The target is a GrpB family protein from Gloeocapsopsis.

Target sequence: MALLVSYQLTDSKVVPYNPKYPEIFQLVKALISIQLPNIEIEHIGSTAIPGIYAKPIIDILIPCSKQEFTDVLNKLKAIGFEDTPFANIPSDRPMLVARINFQQNFYNIHLHLTPEGSDVHLNNIFFREQLRQNPTLAQEYDRLKKAAVTFGIVEATAYNTYKSPFIQSVLQQRIS

Starting binder sequence: NELLEKLKELLKELAELSGFSEDYAEFSIKYFQKAMEDMDEEEQEEYLEFAMTIVYSIIAKKKQ

The predicted pose of the binder on its target:
């Protein structure tokens, strides 16, 4: 049985937090270490925040220099990651995808390369840590996402636009 | 664990072919130990066998 399998674009619903998400991340991190033993690998996005509703997608961030991007992408493909099926991915923030079969369930994996020290890198880490450390803030984000579902905001762009004011309000604290 | 030791030996071979440091296999094994800490024996065996198929595939390509 193969743990890491080809990505399938699926109908992803917002679901309750699965306490297995940290374990699934560790499984993928170990596989990455086969080719990239000394690289920073971060679990980001909503599945990295305990207790909140999210689409069940394991978002992974690898900060590295732009000069390393081609080499890192090739090494990730060697372990089973695939080119993203999504359009309009910025060339300075490449994305790969995979899917993991764990305990008879499939989880989509989105892997993002970012320039080390960039705003995208630091903002993702900061947002995660703020919500991990503040249950009230995490609950507010949770209610926002549930409300989006109730309002029928299901299309990815509309959903992301709907969430943006909350995300930006949190991120403004990093600069102050 | 017999499979974990076998994976370590495969990672040492990969390190030699890839020019990685002598410590590479040990670093990677620590990640696998962490990943498996809450798994039962059957799950660990399936996961380690899968990891070894990845390493075998990479080694084979480097020897072509």
């Amino acid at each position: 049985m193969a743990l890491l399998v080809s990505y399938q674009l699926t109908d992803s619903k917002v679901v309750p937090y699965n306490p297995k998400y940290p374990e699934i991340f560790q499984l993928v991190k170990a596989l990455i270490s086969i080719q990239l033993p000394n690289i920073e690998i971060e679990h980001i996005g909503s599945t990295a925040i305990p207790g909140i509703y999210a689409k069940p997608i394991i978002d992974i961030l690898i900060p590295c220099s732009k000069q390393e991007f081609t080499d890192v992408l090739n090494k990730l493909k060697a372990i089973g990651f695939e080119d993203t099926p999504f359009a309009n991915i910025p060339s300075d923030r490449p994305m790969l995808v995979a899917r993991i079969n764990f305990q008879q369930n499939f989880y989509n994996i989105h892997l993002h390369l970012t320039p080390e020290g960039s705003d995208v890198h630091l903002n993702n880490i900061f947002f995660r840590e703020q919500l991990r450390q503040n249950p009230t803030l995490a609950q507010e984000y949770d209610r926002l996402k549930k409300a989006a579902v109730t309002f029928g905001i299901v299309e990815a762009t509309a959903y992301n636009t709907y969430k943006s004011p909350f995300i930006q309000s949190v991120l403004q604290q990093r600069i102050s | 664990n017999e499979l974990l030791e076998k994976l370590k030996e495969l990672l040492k071979e990969l390190a030699e072919l890839s020019g990685f440091s002598e410590d590479y296999a040990e670093f990677s094994i620590k990640y696998f130990q962490k990943a498996m800490e809450d798994m039962d024996e059957e799950e660990q065996e399936e996961y380690l066998e899968f990891a070894m198929t990845i390493v075998y595939s990479i080694i084979a390509k480097k020897k072509q």

All structures and binding effects described here, however plausible, are computed and have not been measured.

The first candidate makes S28->V + I54->L in the starting binder, where S28 on helix 2 hydrogen-bonds to target S33 and I54 on helix 3 rests against target I34 and I79. It underperforms the start in silico by a wide margin and is dropped. The model finds no reliable bound arrangement. Loss of the serine hydroxyl or altered branching at position 54 could be responsible.

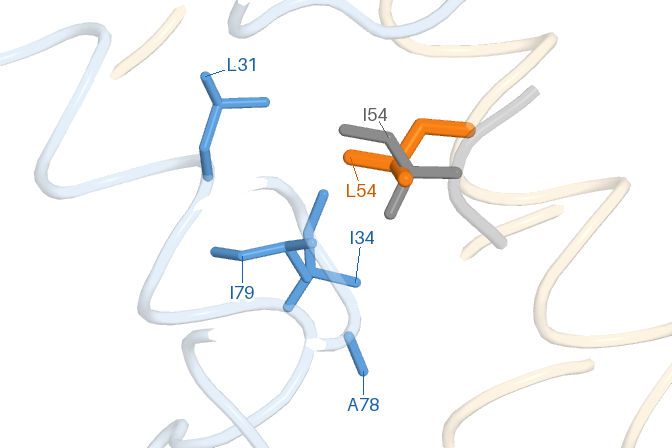
Binder I54->L beside target L31, I34, A78 and I79, with the old side chain in gray, the new one in orange and target residues in blue. Here and below, any dashes link polar atoms that lie close in one sampled model; the description keeps to bonds found in a majority of the models.

Y31->N + Y47->F alters two binder tyrosines. Y31 lies against target K29, A30 and S33, while Y47 contacts target L3, L27 and L31 and hydrogen-bonds to the L27 backbone. The pair is predicted to strengthen binding, and this candidate becomes the current lead. N31 only grazes target A30, F47 keeps all three leucine contacts, and binder F32 loses touch with target L31. Phenylalanine may suit the leucine patch because it has no hydroxyl to bury, though either substitution could supply the gain.

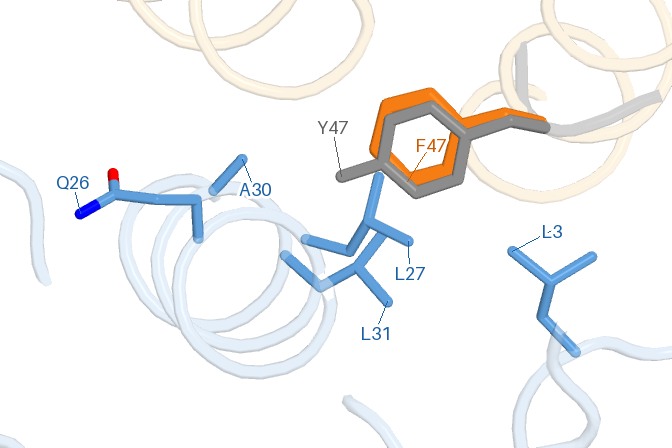
Binder Y47->F among target L3, Q26, L27, A30 and L31.

In K34->R + F47->Y, binder K34 has no persistent target partner and F47 sits on the three target leucines. The result is expected to be a weaker binder than the current lead, which is retained. Y47 touches target L3 and L27 but leaves L31, and it hydrogen-bonds to the backbone of target Q103. The hydroxyl may draw the ring away from nonpolar packing, although an effect of R34 cannot be excluded.

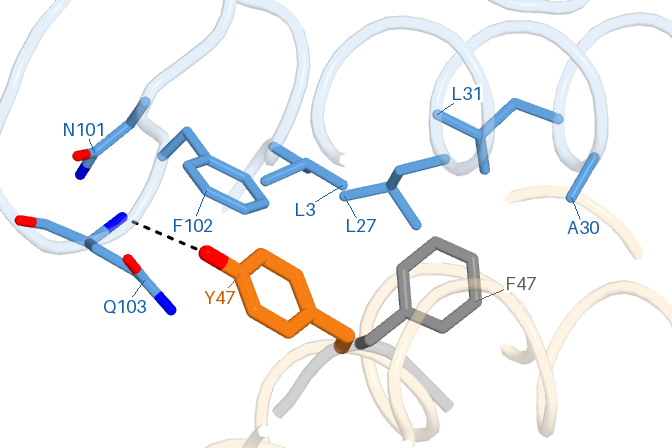
Binder F47->Y with target L3, L27, L31 and Q103.

The next candidate carries Y24->L + I58->T. Binder Y24 hydrogen-bonds to the backbone of target I34 and leans on P37, and binder I58 contacts target Q35. By the model, it is far less likely to bind than the current lead, and it has no dependable placement on the target. Leucine cannot make the tyrosine's hydrogen bond and threonine offers less nonpolar surface than isoleucine, so both may contribute.

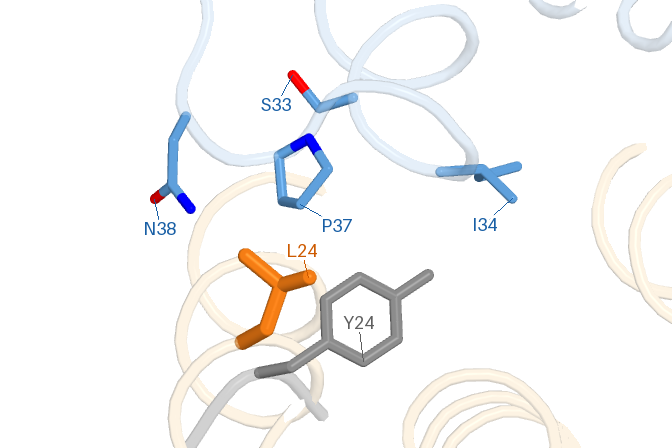
Binder Y24->L, overlaid on the earlier pose, near target S33, I34, P37 and N38.

F32->L + V55->A shrinks two binder side chains that meet target I34 from different helices, with F32 also covering target A30. Binding is predicted to weaken sharply, so neither is kept. No convincing complex emerges, plausibly because too little hydrophobic bulk remains around target I34.

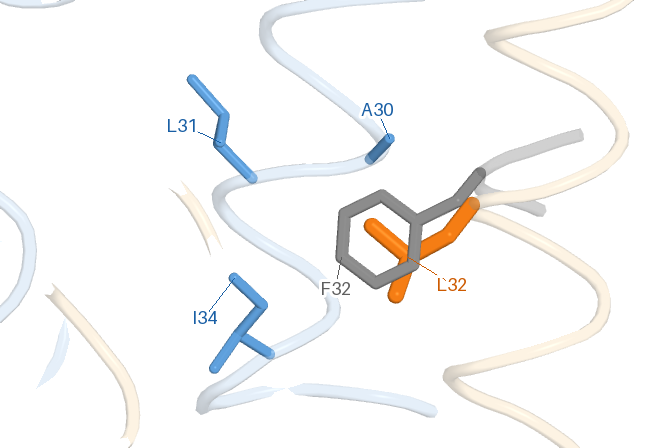
Binder F32->L facing target A30, L31 and I34.

A35->L + V55->F enlarges binder A35, which lies against target Q26 and L27, and binder V55, which touches target I34. This candidate greatly underperforms the current lead in silico. The model cannot place it with any certainty. Crowding at closely fitted positions is a reasonable explanation, but it cannot be assigned to either one.

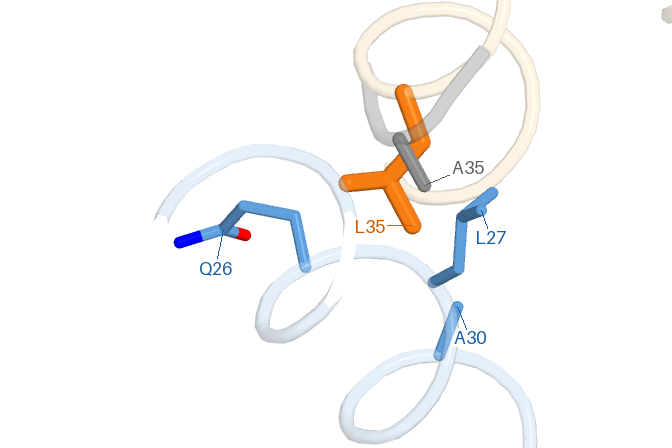
Binder A35->L, superposed on the earlier pose, beside target Q26, L27 and A30.

F20->H + I58->K replaces a binder loop residue resting on target P37 and the helix 3 residue next to target Q35. A much weaker binder is expected, and the current lead stands. The bound geometry is unresolved. Both substitutions put polar groups where hydrophobic side chains had packed, which may make these sites costlier to bury.

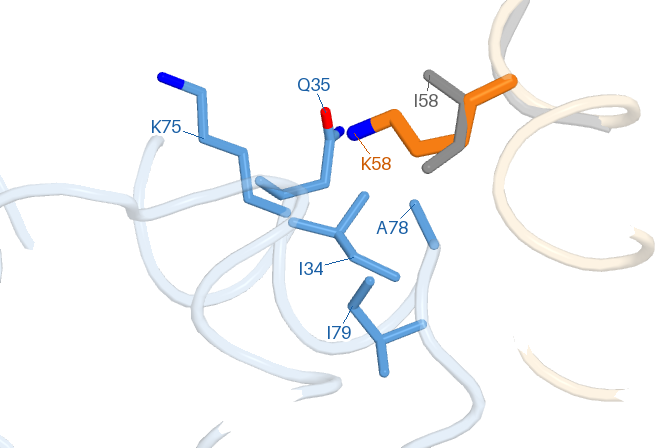
Binder I58->K, placed on the earlier pose, with target I34, Q35, K75, A78 and I79.

F50->G removes a binder ring that spans target A2, L3 and L4 on a strand and reaches target L31 on a helix. Predicted binding is essentially unchanged, and the current lead keeps F50. G50 makes only a glancing contact with target L3. The ring's packing therefore seems to bring little net benefit, for reasons the contacts do not reveal.

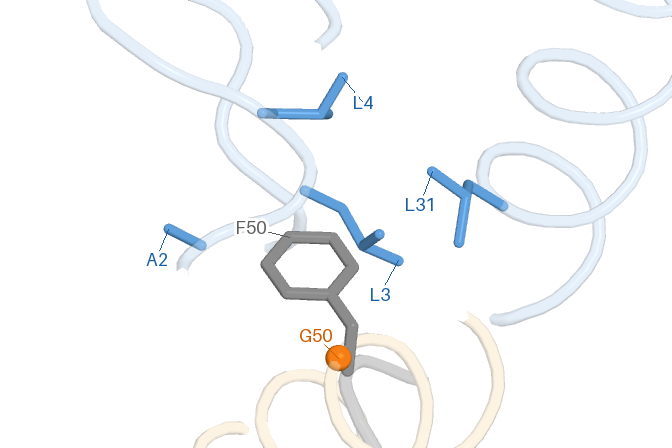
Binder F50->G opposite target A2, L3, L4 and L31.

I58->K is next made alone, changing the binder's contact with target Q35. It is predicted to weaken binding severely and is discarded. The model settles on no trustworthy pose, so this substitution could by itself account for the result of F20->H + I58->K. A charge may be poorly accommodated beside target I34 and I79, and nearby target K75 could repel it.

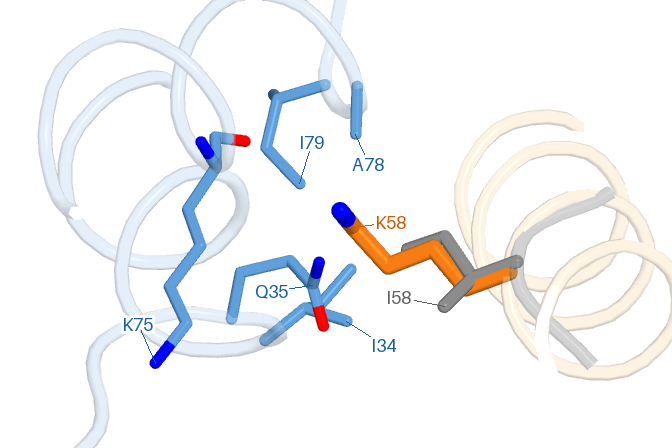
Binder I58->K as a single substitution, overlaid on the earlier pose near target I34, Q35, K75 and I79.

N31->Q + F50->L lengthens binder N31, which just brushes target A30, and replaces the ring lying on target A2, L3, L4 and L31. The model rates this candidate much less likely to bind than the current lead. Q31 gains a hydrogen bond to target S33, while L50 retains only target L3. The added bond evidently does not offset the cost of the pair, and lost ring contacts are an incomplete explanation, since glycine is tolerated at position 50.

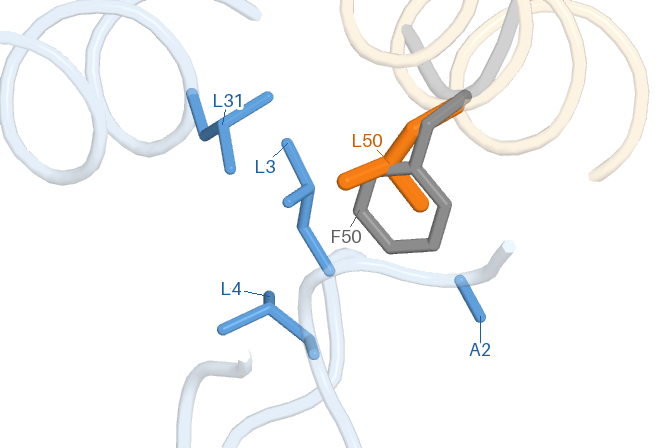
Binder F50->L, from the paired substitution, with target A2, L3, L4 and L31.

F32->I exchanges the binder ring over target A30 and I34 for a beta-branched side chain. The candidate underperforms in silico, so F32 stays. I32 holds no lasting contact with the target, suggesting that hydrophobicity alone is insufficient and that the reach and shape of the ring matter.

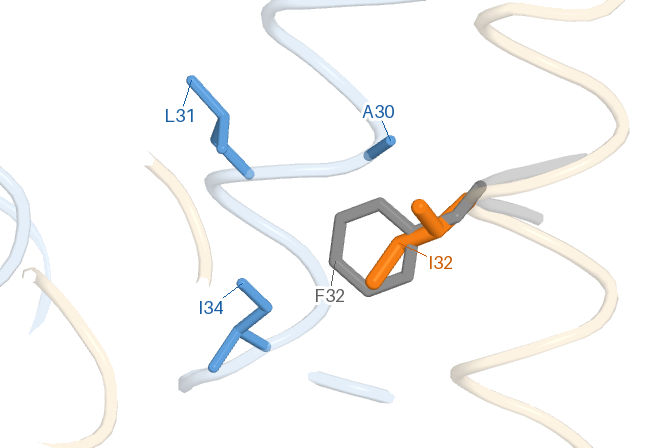
Binder F32->I next to target A30, L31 and I34.

With F32->G + I58->Q, the substitutions fall on the binder's contacts with target A30 and I34 and with target Q35, respectively. This is expected to be a far weaker binder than the current lead, and no well-defined complex is obtained. Glycine removes the ring and may loosen helix 2, while glutamine adds polarity where lysine is already disfavored.

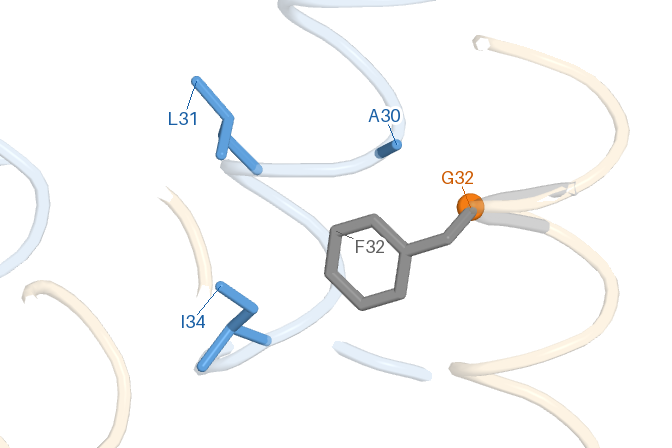
Binder F32->G, mapped onto the earlier pose, with target A30, L31 and I34.

F32->M + A35->V changes neighboring turns of binder helix 2, where F32 meets target A30 and I34 and A35 meets target Q26 and L27. Together they are predicted to weaken binding greatly and are not carried forward. M32 keeps I34 but loses A30, V35 retains both partners, and binder E43 now packs against target Q103. Methionine may cover the target helix less well than a flat ring, and valine is a poorer helix former than alanine, but the modest contact changes do not explain so large a decline.

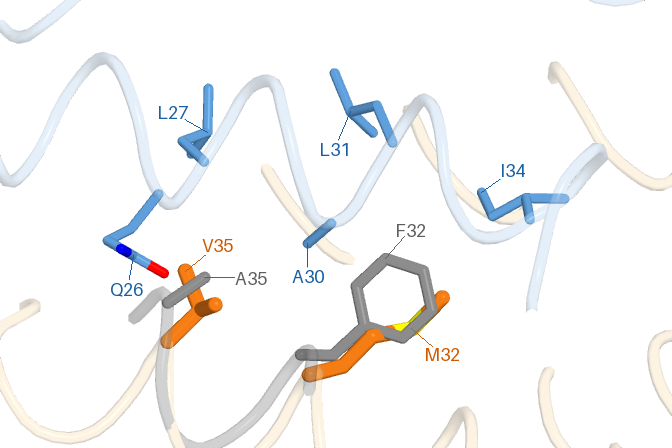
Binder F32->M + A35->V along target Q26, L27, A30, L31 and I34.

F50->L on its own revisits the binder ring that touches target A2, L3, L4 and L31. By the model, the candidate is less likely to bind than the current lead. L50 again reaches only target L3. The decline is smaller than with N31->Q + F50->L, which suggests that Q31 adds a penalty in that pair despite its hydrogen bond.

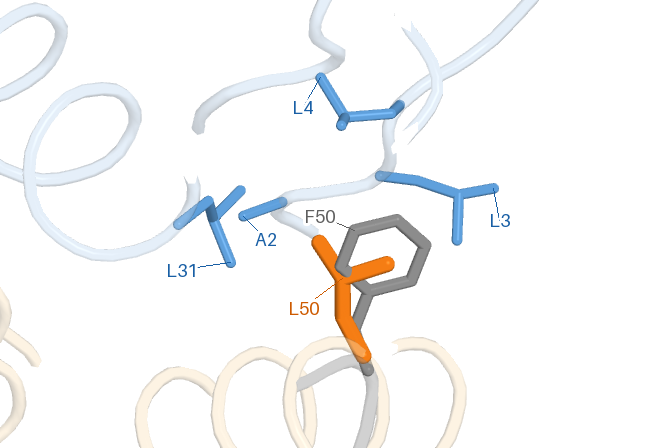
Binder F50->L as a single substitution beside target A2, L3, L4 and L31.

Y24->H + I58->F acts on binder Y24, which engages the target I34 backbone and P37, and binder I58, which adjoins target Q35. In silico, it underperforms the current lead heavily. H24 preserves both interactions, and F58 spreads over target I34, Q35, A78 and I79. Binder F27, S28 and N31 gain contacts with target N38, S33 and A30, respectively, but binder F20 leaves target P37, and binder A35 and M39 leave target L27. The binder may be shifting in a way that trades useful packing for less valuable contacts.

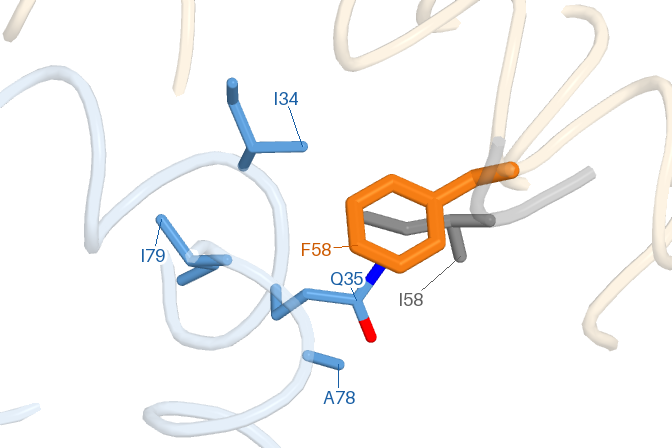
Binder I58->F with target I34, Q35, A78 and I79.

Y24->F + K34->Y deletes the binder hydroxyl that bonds to the target I34 backbone and adds a ring at a position with no regular target contact. Predicted binding weakens drastically, leaving the current lead in place. The model yields no credible docking. Loss of the hydrogen bond is a likely contributor, although Y34 is not tested separately.

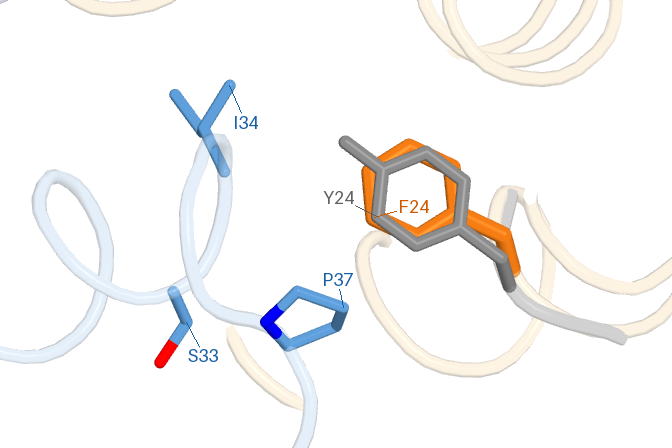
Binder Y24->F near target S33, I34 and P37.

F50->I puts a beta-branched residue in place of the binder ring on target A2, L3, L4 and L31. The expected result is a much weaker binder than the current lead. I50 contacts only target M1 and L3. Because glycine is tolerated while leucine and isoleucine are not, an awkward fit of branched aliphatic side chains seems a likelier cause than the absence of the ring.

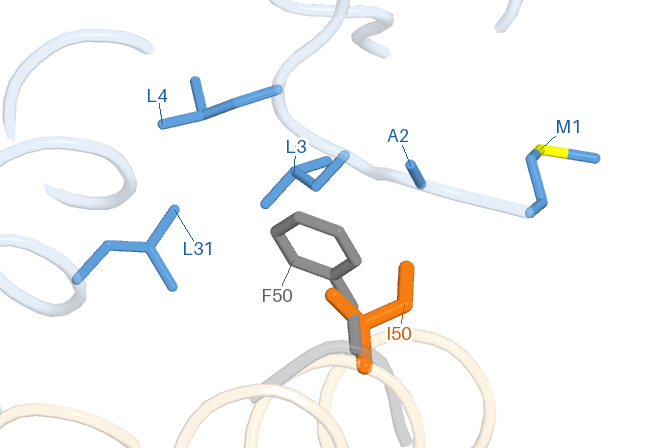
Binder F50->I alongside target M1, A2, L3, L4 and L31.

E43->D shortens by one methylene an acidic residue on binder helix 3 that hydrogen-bonds to target Q103. This candidate outperforms the current lead in silico and replaces it. D43 switches to target M1, lying against it and hydrogen-bonding to its backbone, and binder F32 regains target L31. The shorter, less flexible side chain may secure the target's N-terminus and let the hydrophobic face seat more closely.

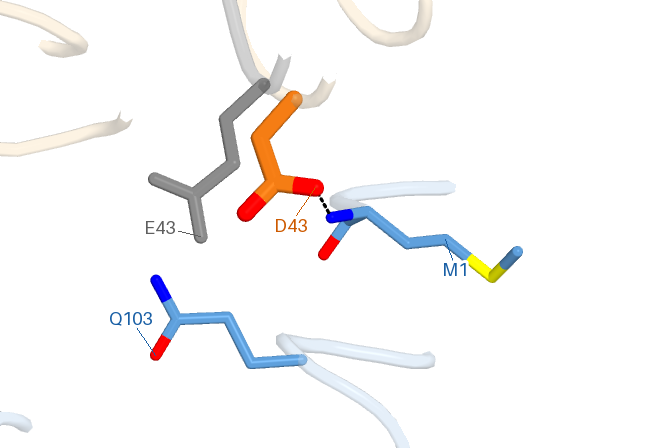
Binder E43->D with target M1 and Q103.

F32->Y + F47->N is made with D43 in place. Here binder F32 contacts target A30, L31 and I34, and binder F47 contacts target A2, L27 and L31. The model finds binding far less likely, and both phenylalanines are retained. No reliable pose is produced, probably because the pair introduces polar groups into the nonpolar center of the interface.

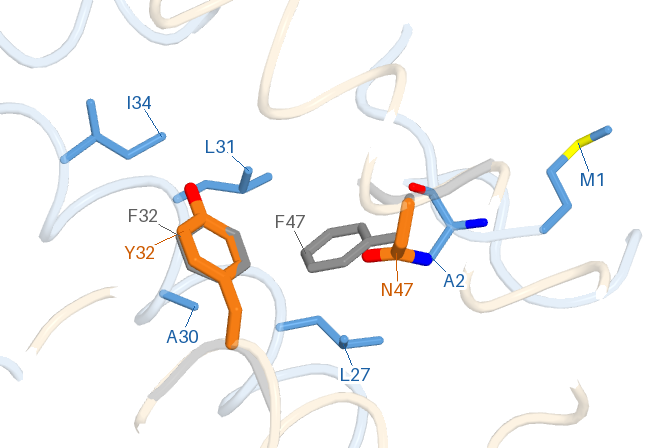
Binder F32->Y + F47->N, overlaid on the earlier pose, with target M1, A2, L27, A30, L31 and I34.

The best design overall carries Y31->N + Y47->F + E43->D. It has a confidently modelled interface and is expected to be a much stronger binder than the start.

Final binder sequence: NELLEKLKELLKELAELSGFSEDYAEFSIKNFQKAMEDMDEEDQEEFLEFAMTIVYSIIAKKKQ

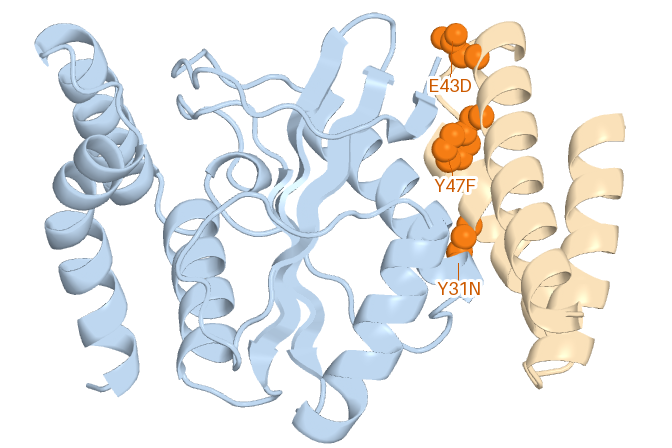
The whole final complex, with the target in pale blue, the binder in pale orange and side chains that differ from the start as orange spheres.

The predictions favor a binder whose helices 2 and 3 lay a closely fitted hydrophobic face over target L27, A30, L31 and I34. At its center they favor phenylalanine at binder positions 32 and 47, with more direct evidence for F32. Binder A35 and M39 cover target L27, while I54, V55 and I58 meet target I79, I34 and Q35, respectively. Alanine at 35 and medium-sized aliphatic residues at 54, 55 and 58 are the best-supported choices, although 35, 54 and 55 are changed only in paired substitutions and M39 is never varied.

At the edges, the model favors hydrogen bonds to the target backbone, from binder D43 to target M1 and from binder Y24 to target I34, with binder F20 and Y24 resting on target P37. Asparagine serves at binder position 31 with little contact, and position 50 accepts phenylalanine or glycine. The predictions argue against lysine at 58, isoleucine at 32, and leucine or isoleucine at 50. Less directly, they also disfavor polar groups in the hydrophobic center, extra bulk at 35 and 55, and new peripheral contacts gained at the expense of packing on target L27.